# Antibody Fv against the YHS domain-containing protein: mutations at the interface

The binder covers a greasy, largely helical patch on the actinomycete YHS domain-containing protein, bordered by basic residues. All structures and binding outcomes here are computed; nothing is measured in the lab.

Target: MAAPEFDGKCAFALSLGPASKAPAGKPEHALEIDGKTYYFSGAVPKFLFRLIPGSRERADRRWTAG

Starting Fv, heavy-chain then light-chain: VH: QVQLVQSGAEVKKPGSSVKVSCKASGGTFGISPISWVRQAPGQGLEWMGWIFASFGMTNYAQKFQGRVIITADESSNTAYMELNSLKSEDTAVYYCAKDRYLEYLIKRRKGEKVEEIWGQGTMVTVSS VL: DIVLTQTPLSLPVSLGDQASISCRSSQSIDESDGYNFLHWYLQKPGQSPKLLIYKASNRASGVPDRFSGSGSGTDFTLKISRVEAEDLGVYFCSQRQFFYTTTFGAGTKLELK

Predicted structure:
């Protein structure tokens, strides 16, 4: 079982702001994309992450910046 | 229709703190952010920060980092902005605003357009 | 940090004139997927700012079609095809790259000659 990206933080919240402020995601709200696993704090953040273009790129950028 | 109602004007001394409230009525916080923006007399708009209450997240403008605390109480639909160590330069009207962009994305096939709703503003005067 | 420069700072007009206001960004606002969050606001005397245009070119709810926005990258324009008395006030552009940070231009005062 692959570990979630972002140490399990909510990927949508991470796409919105600083990594230090992003809440924990939940395993029951997971999405797998291109072999990577992302957690979300709920169904709405998960839906928005898929809907809004560039969400993964924004989350990656904010995670790398720390 | 959602409205943002802010607390009343305040007069403060330098070195003190102020906490301005912003109550949302006619809707819920949901996923929508609450932003705080100030405007010194005769000056432009200055963003202070936002809160996404449903995610427990805040972000502050670098200028205010360490002095501003933005919070929310979802049970009362009220957001708060606290500014510490006040100086005369902090004399301004303080606005809260609710961003509706994410709500538009969820509902766009129902014909809704994006809108922002601003509170009436709270004058904070800092004088010795 | 992104700086927004508005020109002109003051724009005297007669009612019925076309008006044009420029907002230039110190860095490109467009996301890699073409998404941008440049907005325009109007603040009338004694009132809170009101959103006019979001994402460069989309009119907000209740905004008349005489208002239009255009531009991308670093150069953005707000146009009013025929100025009416209720259009007078200060216009601000603002930017944020998908909620991360927000900055405002200094404002353009639209006023009668």
């Amino acid at each position: 079982m692959a570990a979630p990206e972002f140490d399990g933080k909510c990927a949508f919240a991470l796409s919105l702001g600083p990594a230090s402020k992003a809440p924990a995601g939940k395993p029951e709200h997971a999405l797998e994309i291109d072999g990577k696993t992302y957690y979300f704090s709920g169904a709405v953040p998960k839906f928005l992450f898929r809907l809004i273009p560039g969400s993964r790129e924004r989350a990656d950028r904010r995670w790398t910046a720390g | 229709q959602v409205q943002l109602v802010q607390s009343g004007a305040e007069v403060k001394k330098p070195g003190s703190s102020v906490k301005v409230s912003c109550k949302a009525s006619g809707g819920t916080f949901g996923i929508s952010p609450i932003s705080w923006v100030r405007q010194a007399p005769g000056q432009g708009l200055e963003w202070m920060g936002w809160i996404f209450a449903s995610f427990g997240m805040t972000n502050y403008a670098q200028k205010f980092q360490g002095r501003v605390i933005i919070t929310a109480d979802e049970s009362s639909n009220t957001a708060y902005m606290e500014l510490n160590s006040l100086k005369s330069e902090d004399t301004a009207v303080y606005y809260c605003a609710k961003d509706r962009y994410l709500e538009y994305l969820i509902k766009r096939r129902k014909g809704e357009k994006v809108e922002e709703i601003w509170g009436q503003g709270t004058m904070v005067t800092v004088s010795s | 940090d992104i700086v927004l420069t508005q020109t002109p700072l003051s724009l005297p007009v007669s009612l019925g004139d076309q008006a044009s206001i420029s907002c230039r960004s110190s860095q490109s606002i467009d996301e890699s997927d073409g998404y941008n969050f440049l907005h325009w606001y109007l603040q009338k005397p004694g009132q809170s700012p009101k959103l006019l245009i979001y994402k460069a070119s989309n009119r907000a709810s209740g905004v008349p079609d005489r208002f239009s926005g255009s531009g991308s990258g670093t150069d953005f324009t707000l146009k009013i095809s025929r100025v009416e008395a209720e259009d007078l006030g200060v216009y601000f552009c603002s930017q944020r790259q998908f909620f991360y940070t927000t900055t405002f231009g200094a404002g353009t005062k639209l006023e009668l000659k």

Residues are numbered sequentially along each chain. On the target, Phe12, Leu16, Val44, Pro45, Phe47, Leu48, Leu51 and Ile52 supply most of the greasy surface, while Lys21, Arg58, Arg61 and Arg62 bring positive charge. In the starting model, heavy-chain Trp50, Phe52 and Phe55 gather around target Leu16, and light-chain Phe98 and Tyr100 reach toward the arginines. Each mutant below is compared with the baseline, the best design so far.

## 1. Heavy-chain I31D + light-chain D33T + light-chain F99V

In the starting design, heavy-chain Ile31 rests against target Leu48. Light-chain Asp33 makes slight contact with Pro53, Gly54 and Arg58, and light-chain Phe99 grazes Leu16. The triple mutant is expected to be a far weaker binder, so the baseline stays. Its model has no reliable placement, so new contacts can't be read. One plausible factor is the charge that Asp31 brings to a greasy spot.

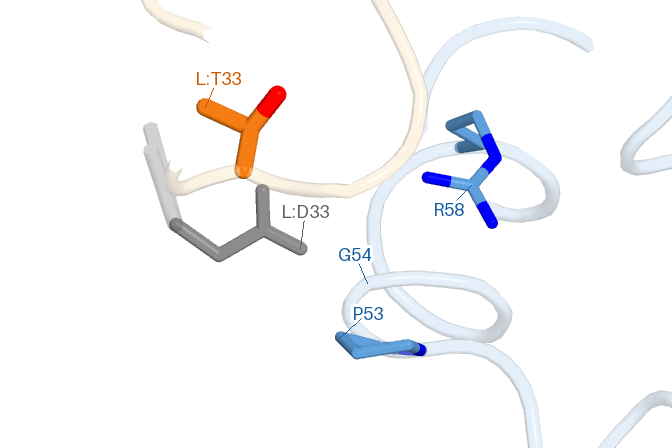
Light-chain D33T near target Pro53, Gly54 and Arg58, with the mutant laid onto the earlier pose; old side chain gray, new one orange, target residues blue. The close-ups each come from a single predicted structure, whose polar contacts are dashed; the text follows the consensus of the predictions, so the two can differ.

## 2. Heavy-chain F52I + light-chain F99I

Heavy-chain Phe52 packs against target Leu16, which light-chain Phe99 also brushes. This mutant ranks far worse in the predictions, and the baseline is kept. The binder can't be placed with confidence. Both mutations remove an aromatic ring near Leu16, which may matter, but the pair can't be separated.

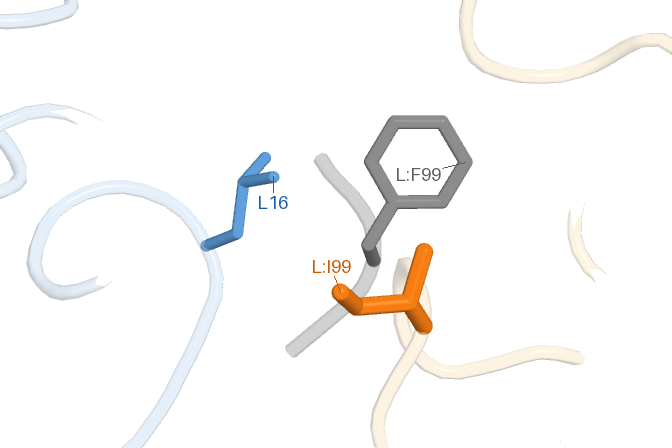
Light-chain F99I beside target Leu16.

## 3. Light-chain E31D + light-chain N36T

Neither light-chain Glu31 nor Asn36 holds a steady contact with the target. Even so, the double mutant is expected to be a far weaker binder, and the baseline doesn't change. With no dependable pose and no original contacts to lose, the model offers no explanation.

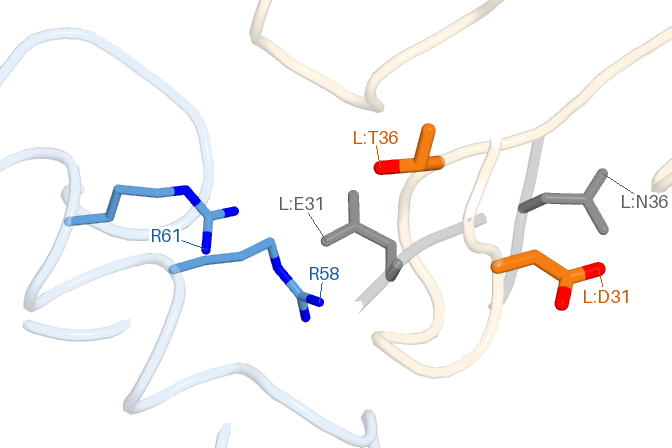
Light-chain E31D and N36T near target Arg58 and Arg61, with the mutant laid onto the earlier pose.

## 4. Heavy-chain F55W + light-chain E31I + light-chain F37Y

Heavy-chain Phe55 packs on target Phe12, Leu16 and Pro45; light-chain Glu31 and Phe37 have no steady target contact. The mutant ranks better in the predictions and becomes the baseline. Trp55 keeps the old contacts, adds Ala13 and Val44, and hydrogen-bonds to Ser41. Light-chain Asp33 now forms a salt bridge with Arg58. The larger, partly polar Trp ring probably helps, though three mutations arrive together.

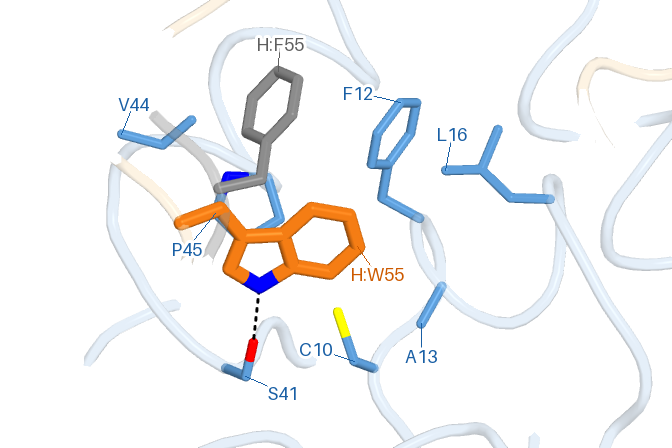
Heavy-chain F55W among target Cys10, Phe12, Ala13, Leu16, Ser41, Val44 and Pro45, with the old binder laid onto the new pose.

## 5. Light-chain D33E

In the new baseline, light-chain Asp33 pairs with target Arg58. Lengthening it to Glu gives a mutant that is expected to be a far weaker binder; it is not carried forward. Glu33 only brushes Arg58 and Arg61, the pose shifts, and heavy-chain Trp55 loses Leu16 and Val44. The charge is unchanged, so the longer side chain is the likely trouble.

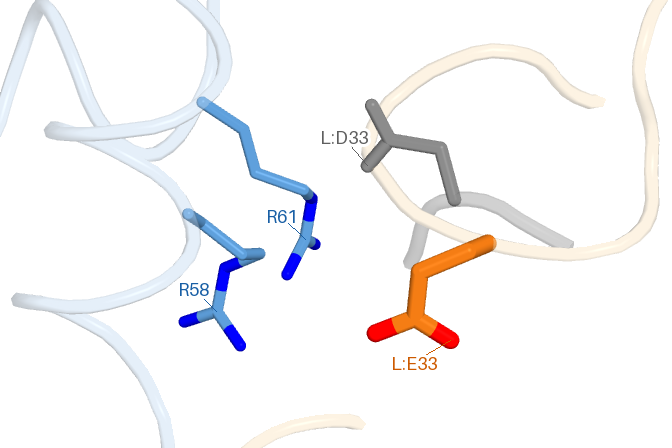
Light-chain D33E near target Arg58 and Arg61, with the old binder laid onto the new pose.

## 6. Light-chain Y35E + light-chain F98V

Light-chain Tyr35 packs on target Ile52, and light-chain Phe98 on Arg58. Far worse is where this mutant ranks in the predictions, leaving the baseline in place. Glu35 has no steady contact, Val98 moves to Leu16, and the shifted pose costs heavy-chain Trp55 its Leu16 contact. Losing two aromatic rings is a likely cause, but neither mutation is isolated.

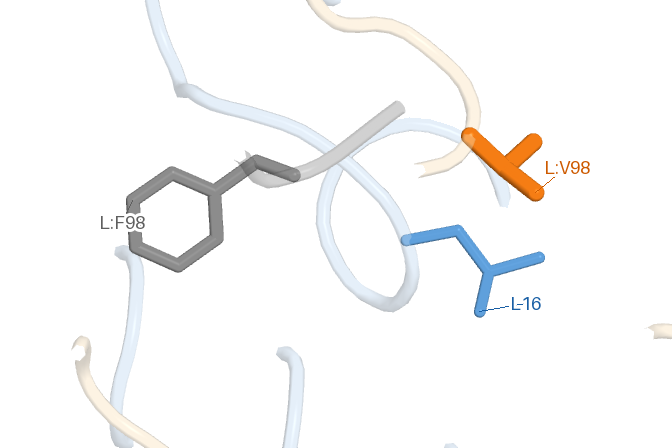
Light-chain F98V near target Leu16, with the old binder laid onto the new pose.

## 7. Heavy-chain W55F + heavy-chain M57S + light-chain I31D

Heavy-chain Trp55 packs on target Phe12, Ala13, Leu16, Val44 and Pro45 and hydrogen-bonds to Ser41. Heavy-chain Met57 packs on Pro23, while light-chain Ile31 has no steady contact. The mutant is expected to be a far weaker binder, and the baseline holds. Asp31 gains salt bridges with Arg58 and Arg61, but Phe55 loses Ala13, Val44 and the Ser41 hydrogen bond, and Ser57 barely reaches Ala13. The new charge pairs apparently don't make up for the lost packing.

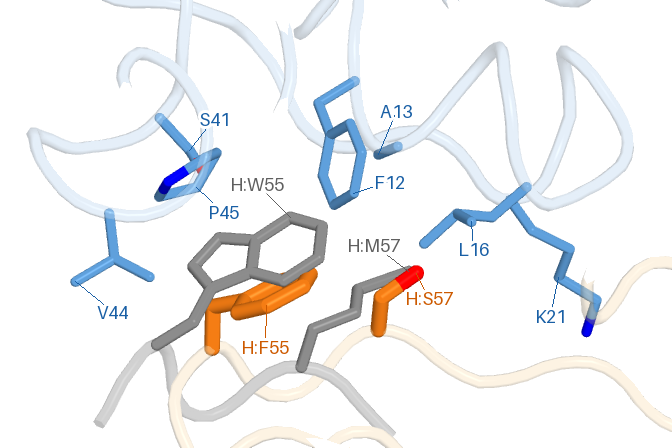
Heavy-chain W55F and M57S near target Phe12, Ala13, Leu16, Lys21, Ser41, Val44 and Pro45.

## 8. Heavy-chain I31F + heavy-chain I106Y + light-chain Y100H

Heavy-chain Ile31 lightly contacts target Val44 and Leu48, and heavy-chain Ile106 packs on Phe47 and Leu51. Light-chain Tyr100 covers Leu16, Gly17, Pro18 and Arg62. This mutant ranks worse in the predictions, though not drastically, and is set aside. Phe31 packs more fully, on Val44, Phe47 and Leu48, and Tyr106 trades Phe47 for Ile52. His100 keeps only Pro18 and adds Lys21. The pose shifts and Trp55 loses Leu16 and Val44, so added bulk at the edge may be disturbing the center.

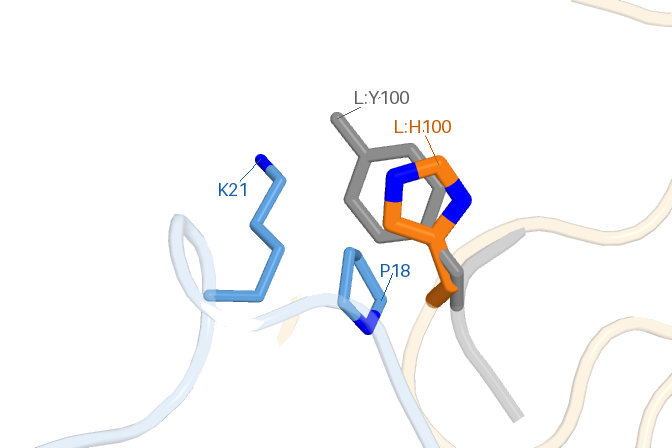
Light-chain Y100H near target Pro18 and Lys21, with the old binder laid onto the new pose.

## 9. Light-chain S32G + light-chain F99Y

Light-chain Ser32 has no steady target contact, and light-chain Phe99 packs on target Leu16. The double mutant is expected to be a stronger binder and becomes the baseline. Gly32 hydrogen-bonds to Arg61 through its backbone, and light-chain Ile31 now packs on Arg58. Tyr99 touches Leu16 only lightly, and the Asp33 salt bridge disappears. The Arg61 hydrogen bond may offset these losses, but the two mutations are not tested apart.

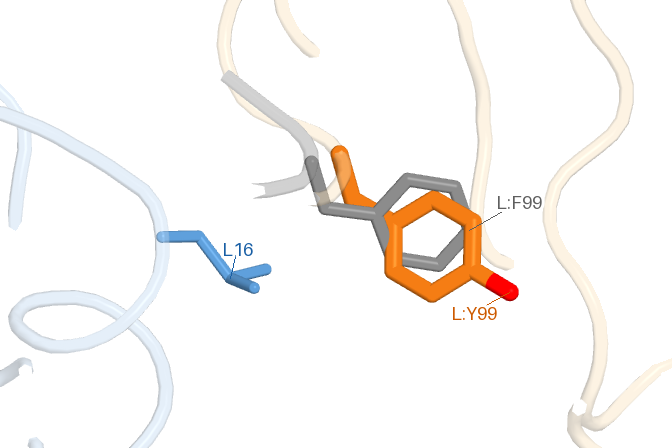
Light-chain F99Y beside target Leu16.

## 10. Heavy-chain W55F

This mutation tests heavy-chain Trp55 alone, with its packing on target Phe12, Ala13, Leu16, Val44 and Pro45 and its hydrogen bond to Ser41. The mutant ranks far worse in the predictions; Trp55 stays in the baseline. Phe55 retains only Phe12, Leu16 and Pro45. The smaller ring, unable to hydrogen-bond through its side chain, is the likely reason.

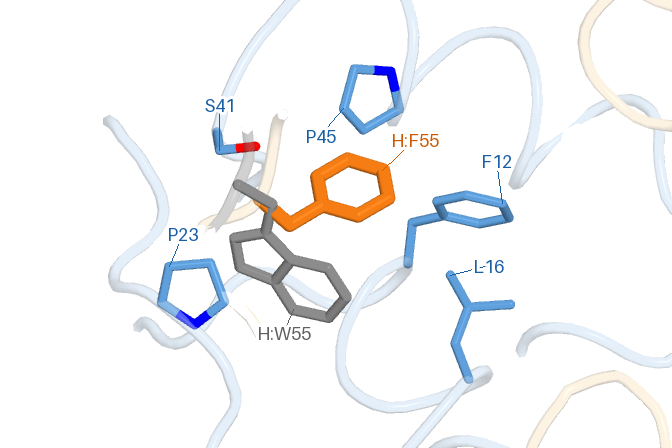
Heavy-chain W55F near target Phe12, Leu16, Pro23, Ser41 and Pro45, with the old binder laid onto the new pose.

## 11. Heavy-chain F52N + light-chain I31G + light-chain Y100K

Heavy-chain Phe52 packs on target Phe12, Leu16 and Leu48, light-chain Ile31 on Arg58, and light-chain Tyr100 on Leu16, Gly17 and Pro18. A far weaker binder is expected from this mutant, and the baseline survives. No trustworthy pose remains. Three contacting side chains are replaced at once; polar Asn in a greasy pocket is one probable fault.

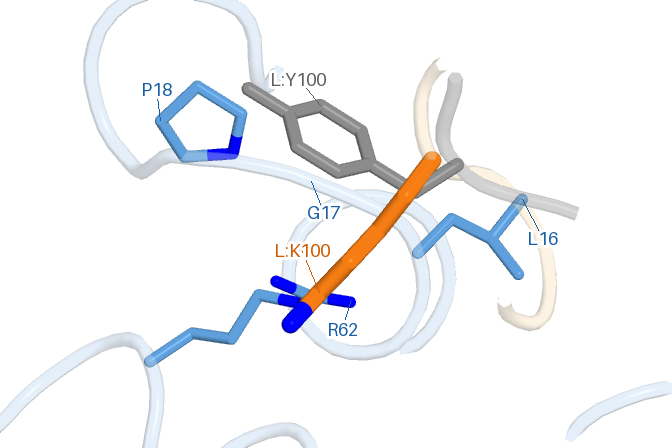
Light-chain Y100K near target Leu16, Gly17, Pro18 and Arg62, with the mutant laid onto the earlier pose.

## 12. Heavy-chain I31N + heavy-chain W50S + light-chain D33Y

Heavy-chain Trp50 packs on target Leu16. Heavy-chain Ile31 lightly contacts Val44 and Leu48, as light-chain Asp33 does Arg58 and Arg61. The mutant ranks far worse in the predictions, so the baseline remains. The model can't settle on a binding pose. Replacing Trp50 with small, polar Ser probably removes useful greasy surface, but the mutations' effects can't be divided.

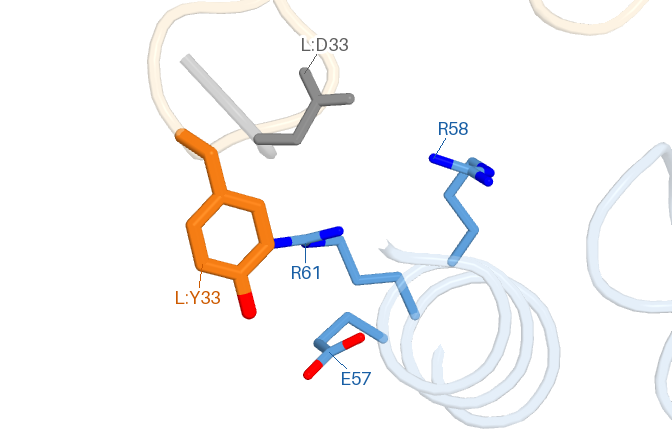
Light-chain D33Y near target Glu57, Arg58 and Arg61, with the mutant laid onto the earlier pose.

## 13. Heavy-chain Y101L

Heavy-chain Tyr101 makes only marginal contact with target Ile52 and Pro53. On its own, this mutation gives what is expected to be a far weaker binder, and the baseline is retained. Leu101 has no steady contact, and neighboring heavy-chain residues rearrange: Leu105 loses Leu51 and Ile106 swaps Phe47 for Ile52. Such modest changes don't fully explain so large a drop.

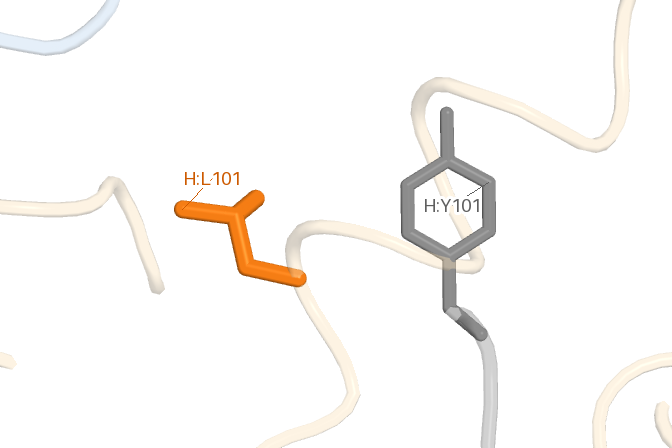
Heavy-chain Y101L, with the old binder laid onto the new pose; no target residue is close enough to be drawn.

## 14. Heavy-chain I31V + heavy-chain W50F + heavy-chain Y101A

Here heavy-chain Ile31 skims target Val44 and Leu48, Trp50 packs on Leu16, and Tyr101 skims Ile52 and Pro53. The mutant ranks far worse in the predictions and is dropped. Val31 packs on Leu48, but Phe50 and Ala101 have no steady contact, and heavy-chain Trp55 loses Leu16. Smaller side chains at 50 and 101 probably leave less surface covered.

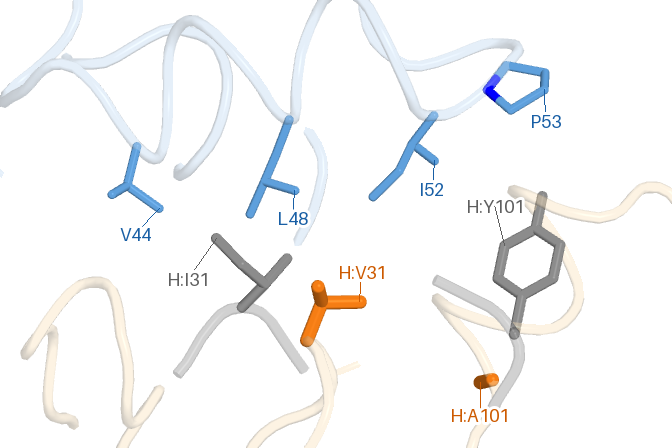
Heavy-chain I31V and Y101A near target Val44, Leu48, Ile52 and Pro53.

## 15. Heavy-chain L102I

Heavy-chain Leu102 packs on target Ile52. The single mutant is expected to be a stronger binder and becomes the baseline. Ile102 keeps Ile52 and also packs on Leu48. It is as greasy as Leu but branched differently, which may fit this spot better.

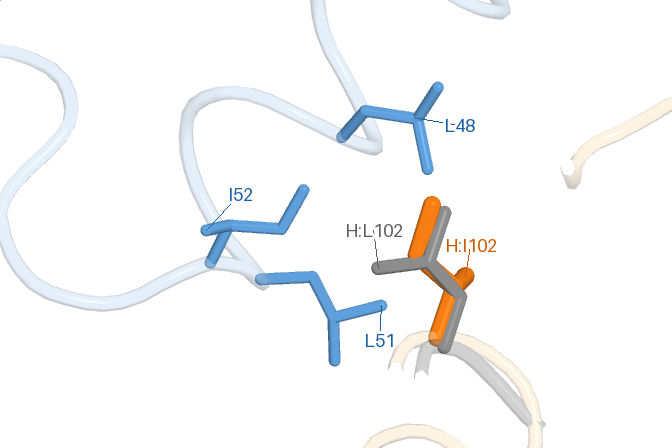
Heavy-chain L102I near target Leu48, Leu51 and Ile52.

## 16. Heavy-chain W55F + light-chain Q97E

Heavy-chain Trp55 has its full set of contacts, including the hydrogen bond to target Ser41, and light-chain Gln97 just touches Arg62. In the predictions the mutant ranks far worse, and the baseline stands. Glu97 forms salt bridges with Arg61 and Arg62, yet Phe55 loses Val44, Pro45 and Ser41. As the same Trp-to-Phe change does great harm alone, it probably outweighs any benefit from Glu97.

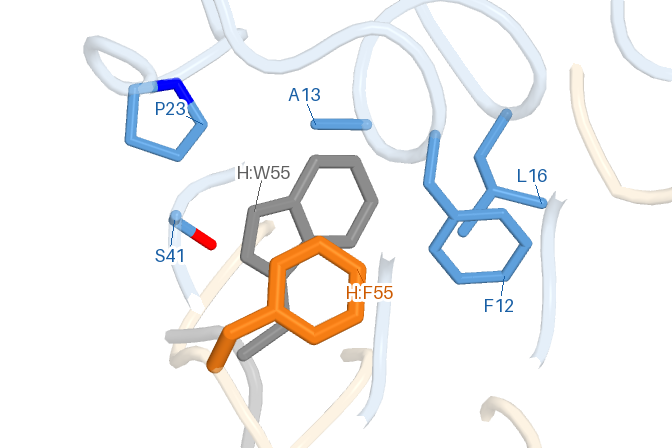
Heavy-chain W55F near target Phe12, Ala13, Leu16, Pro23 and Ser41, with the old binder laid onto the new pose.

## 17. Light-chain I29L + light-chain F98D

Light-chain Ile29 has no steady target contact, while light-chain Phe98 packs on target Leu16, Ile52 and Arg58. The mutant is expected to bind about as well as the baseline, which is kept. Asp98 turns to Gly17 and Pro18, and heavy-chain Trp50 and Phe52 lose Leu16. Light-chain Ile31 gains packing on Arg62, and Gln97 a backbone hydrogen bond to it. These gains may balance the losses.

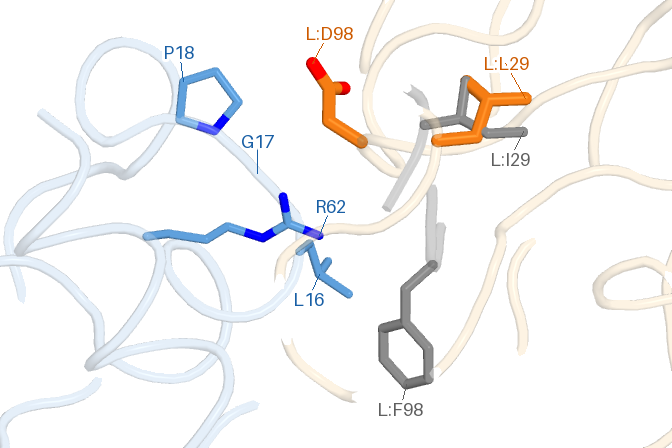
Light-chain F98D and I29L near target Leu16, Gly17, Pro18 and Arg62, with the old binder laid onto the new pose.

## 18. Heavy-chain F52Y + heavy-chain W55F + light-chain D33Y

Heavy-chain Phe52 packs on target Phe12, Leu16 and Leu48, beside Trp55 with its broad packing and Ser41 hydrogen bond. Light-chain Asp33 barely meets Arg58 and Arg61. This mutant is expected to be a far weaker binder and is not adopted. The modelled complex has no confident arrangement. Loss of Trp55 is a likely contributor; the shares of the other two are unknown.

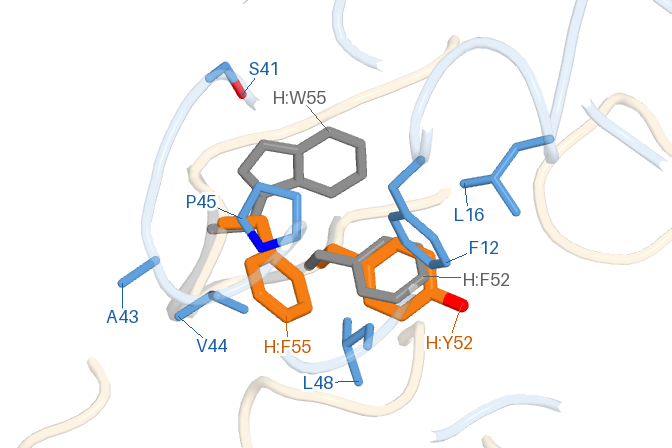
Heavy-chain W55F and F52Y near target Phe12, Leu16, Ser41, Ala43, Val44, Pro45 and Leu48, with the mutant laid onto the earlier pose.

## The final design

The final design is the baseline set by heavy-chain L102I. It also carries heavy-chain F55W and light-chain E31I, S32G, F37Y and F99Y, and is expected to be a far stronger binder than the starting Fv.

Final Fv, heavy-chain then light-chain: VH: QVQLVQSGAEVKKPGSSVKVSCKASGGTFGISPISWVRQAPGQGLEWMGWIFASWGMTNYAQKFQGRVIITADESSNTAYMELNSLKSEDTAVYYCAKDRYIEYLIKRRKGEKVEEIWGQGTMVTVSS VL: DIVLTQTPLSLPVSLGDQASISCRSSQSIDIGDGYNYLHWYLQKPGQSPKLLIYKASNRASGVPDRFSGSGSGTDFTLKISRVEAEDLGVYFCSQRQFYYTTTFGAGTKLELK

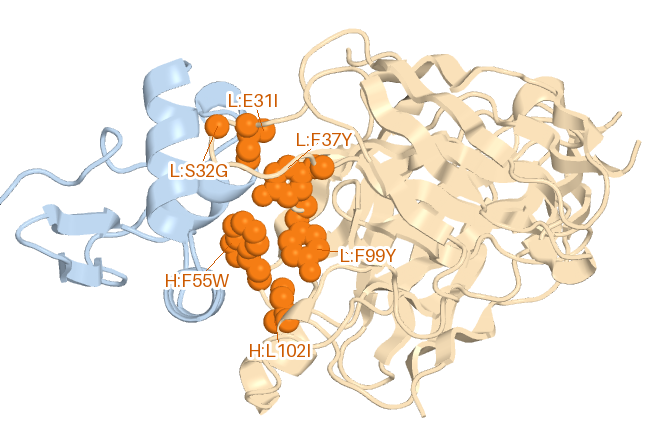
The whole final complex, target pale blue and binder pale orange, with side chains that differ from the start shown as orange spheres.

## What this target wants from a binder

The predictions favor a large, greasy heavy-chain surface over target Phe12, Leu16, Val44, Pro45 and Leu48. The clearest lesson is Trp at heavy-chain 55: changing it to Phe is harmful alone and in every combination tried. Phe52 and Trp50 also look worth keeping, since every mutant that replaces either ranks far worse, though always alongside other mutations. At heavy-chain 102, Ile is favored over Leu by a direct test. Tyr101 should stay too, although its contacts don't show why.

On the light chain, Asp33 is favored over Glu in a direct test, yet the design improves even as its salt bridge vanishes, so that bridge is not the whole story. Position 99 seems to prefer an aromatic side chain, and Tyr100 looks better than His or Lys, but these rest on combined mutations. Position 98 is unsettled: Val appears in a far worse mutant, Asp in one that holds level.

What to avoid is trading central packing for charge at the rim. Acidic side chains can reach the target's arginines, but in the mutants where they do so while Trp55 is lost, the new salt bridges don't rescue predicted binding.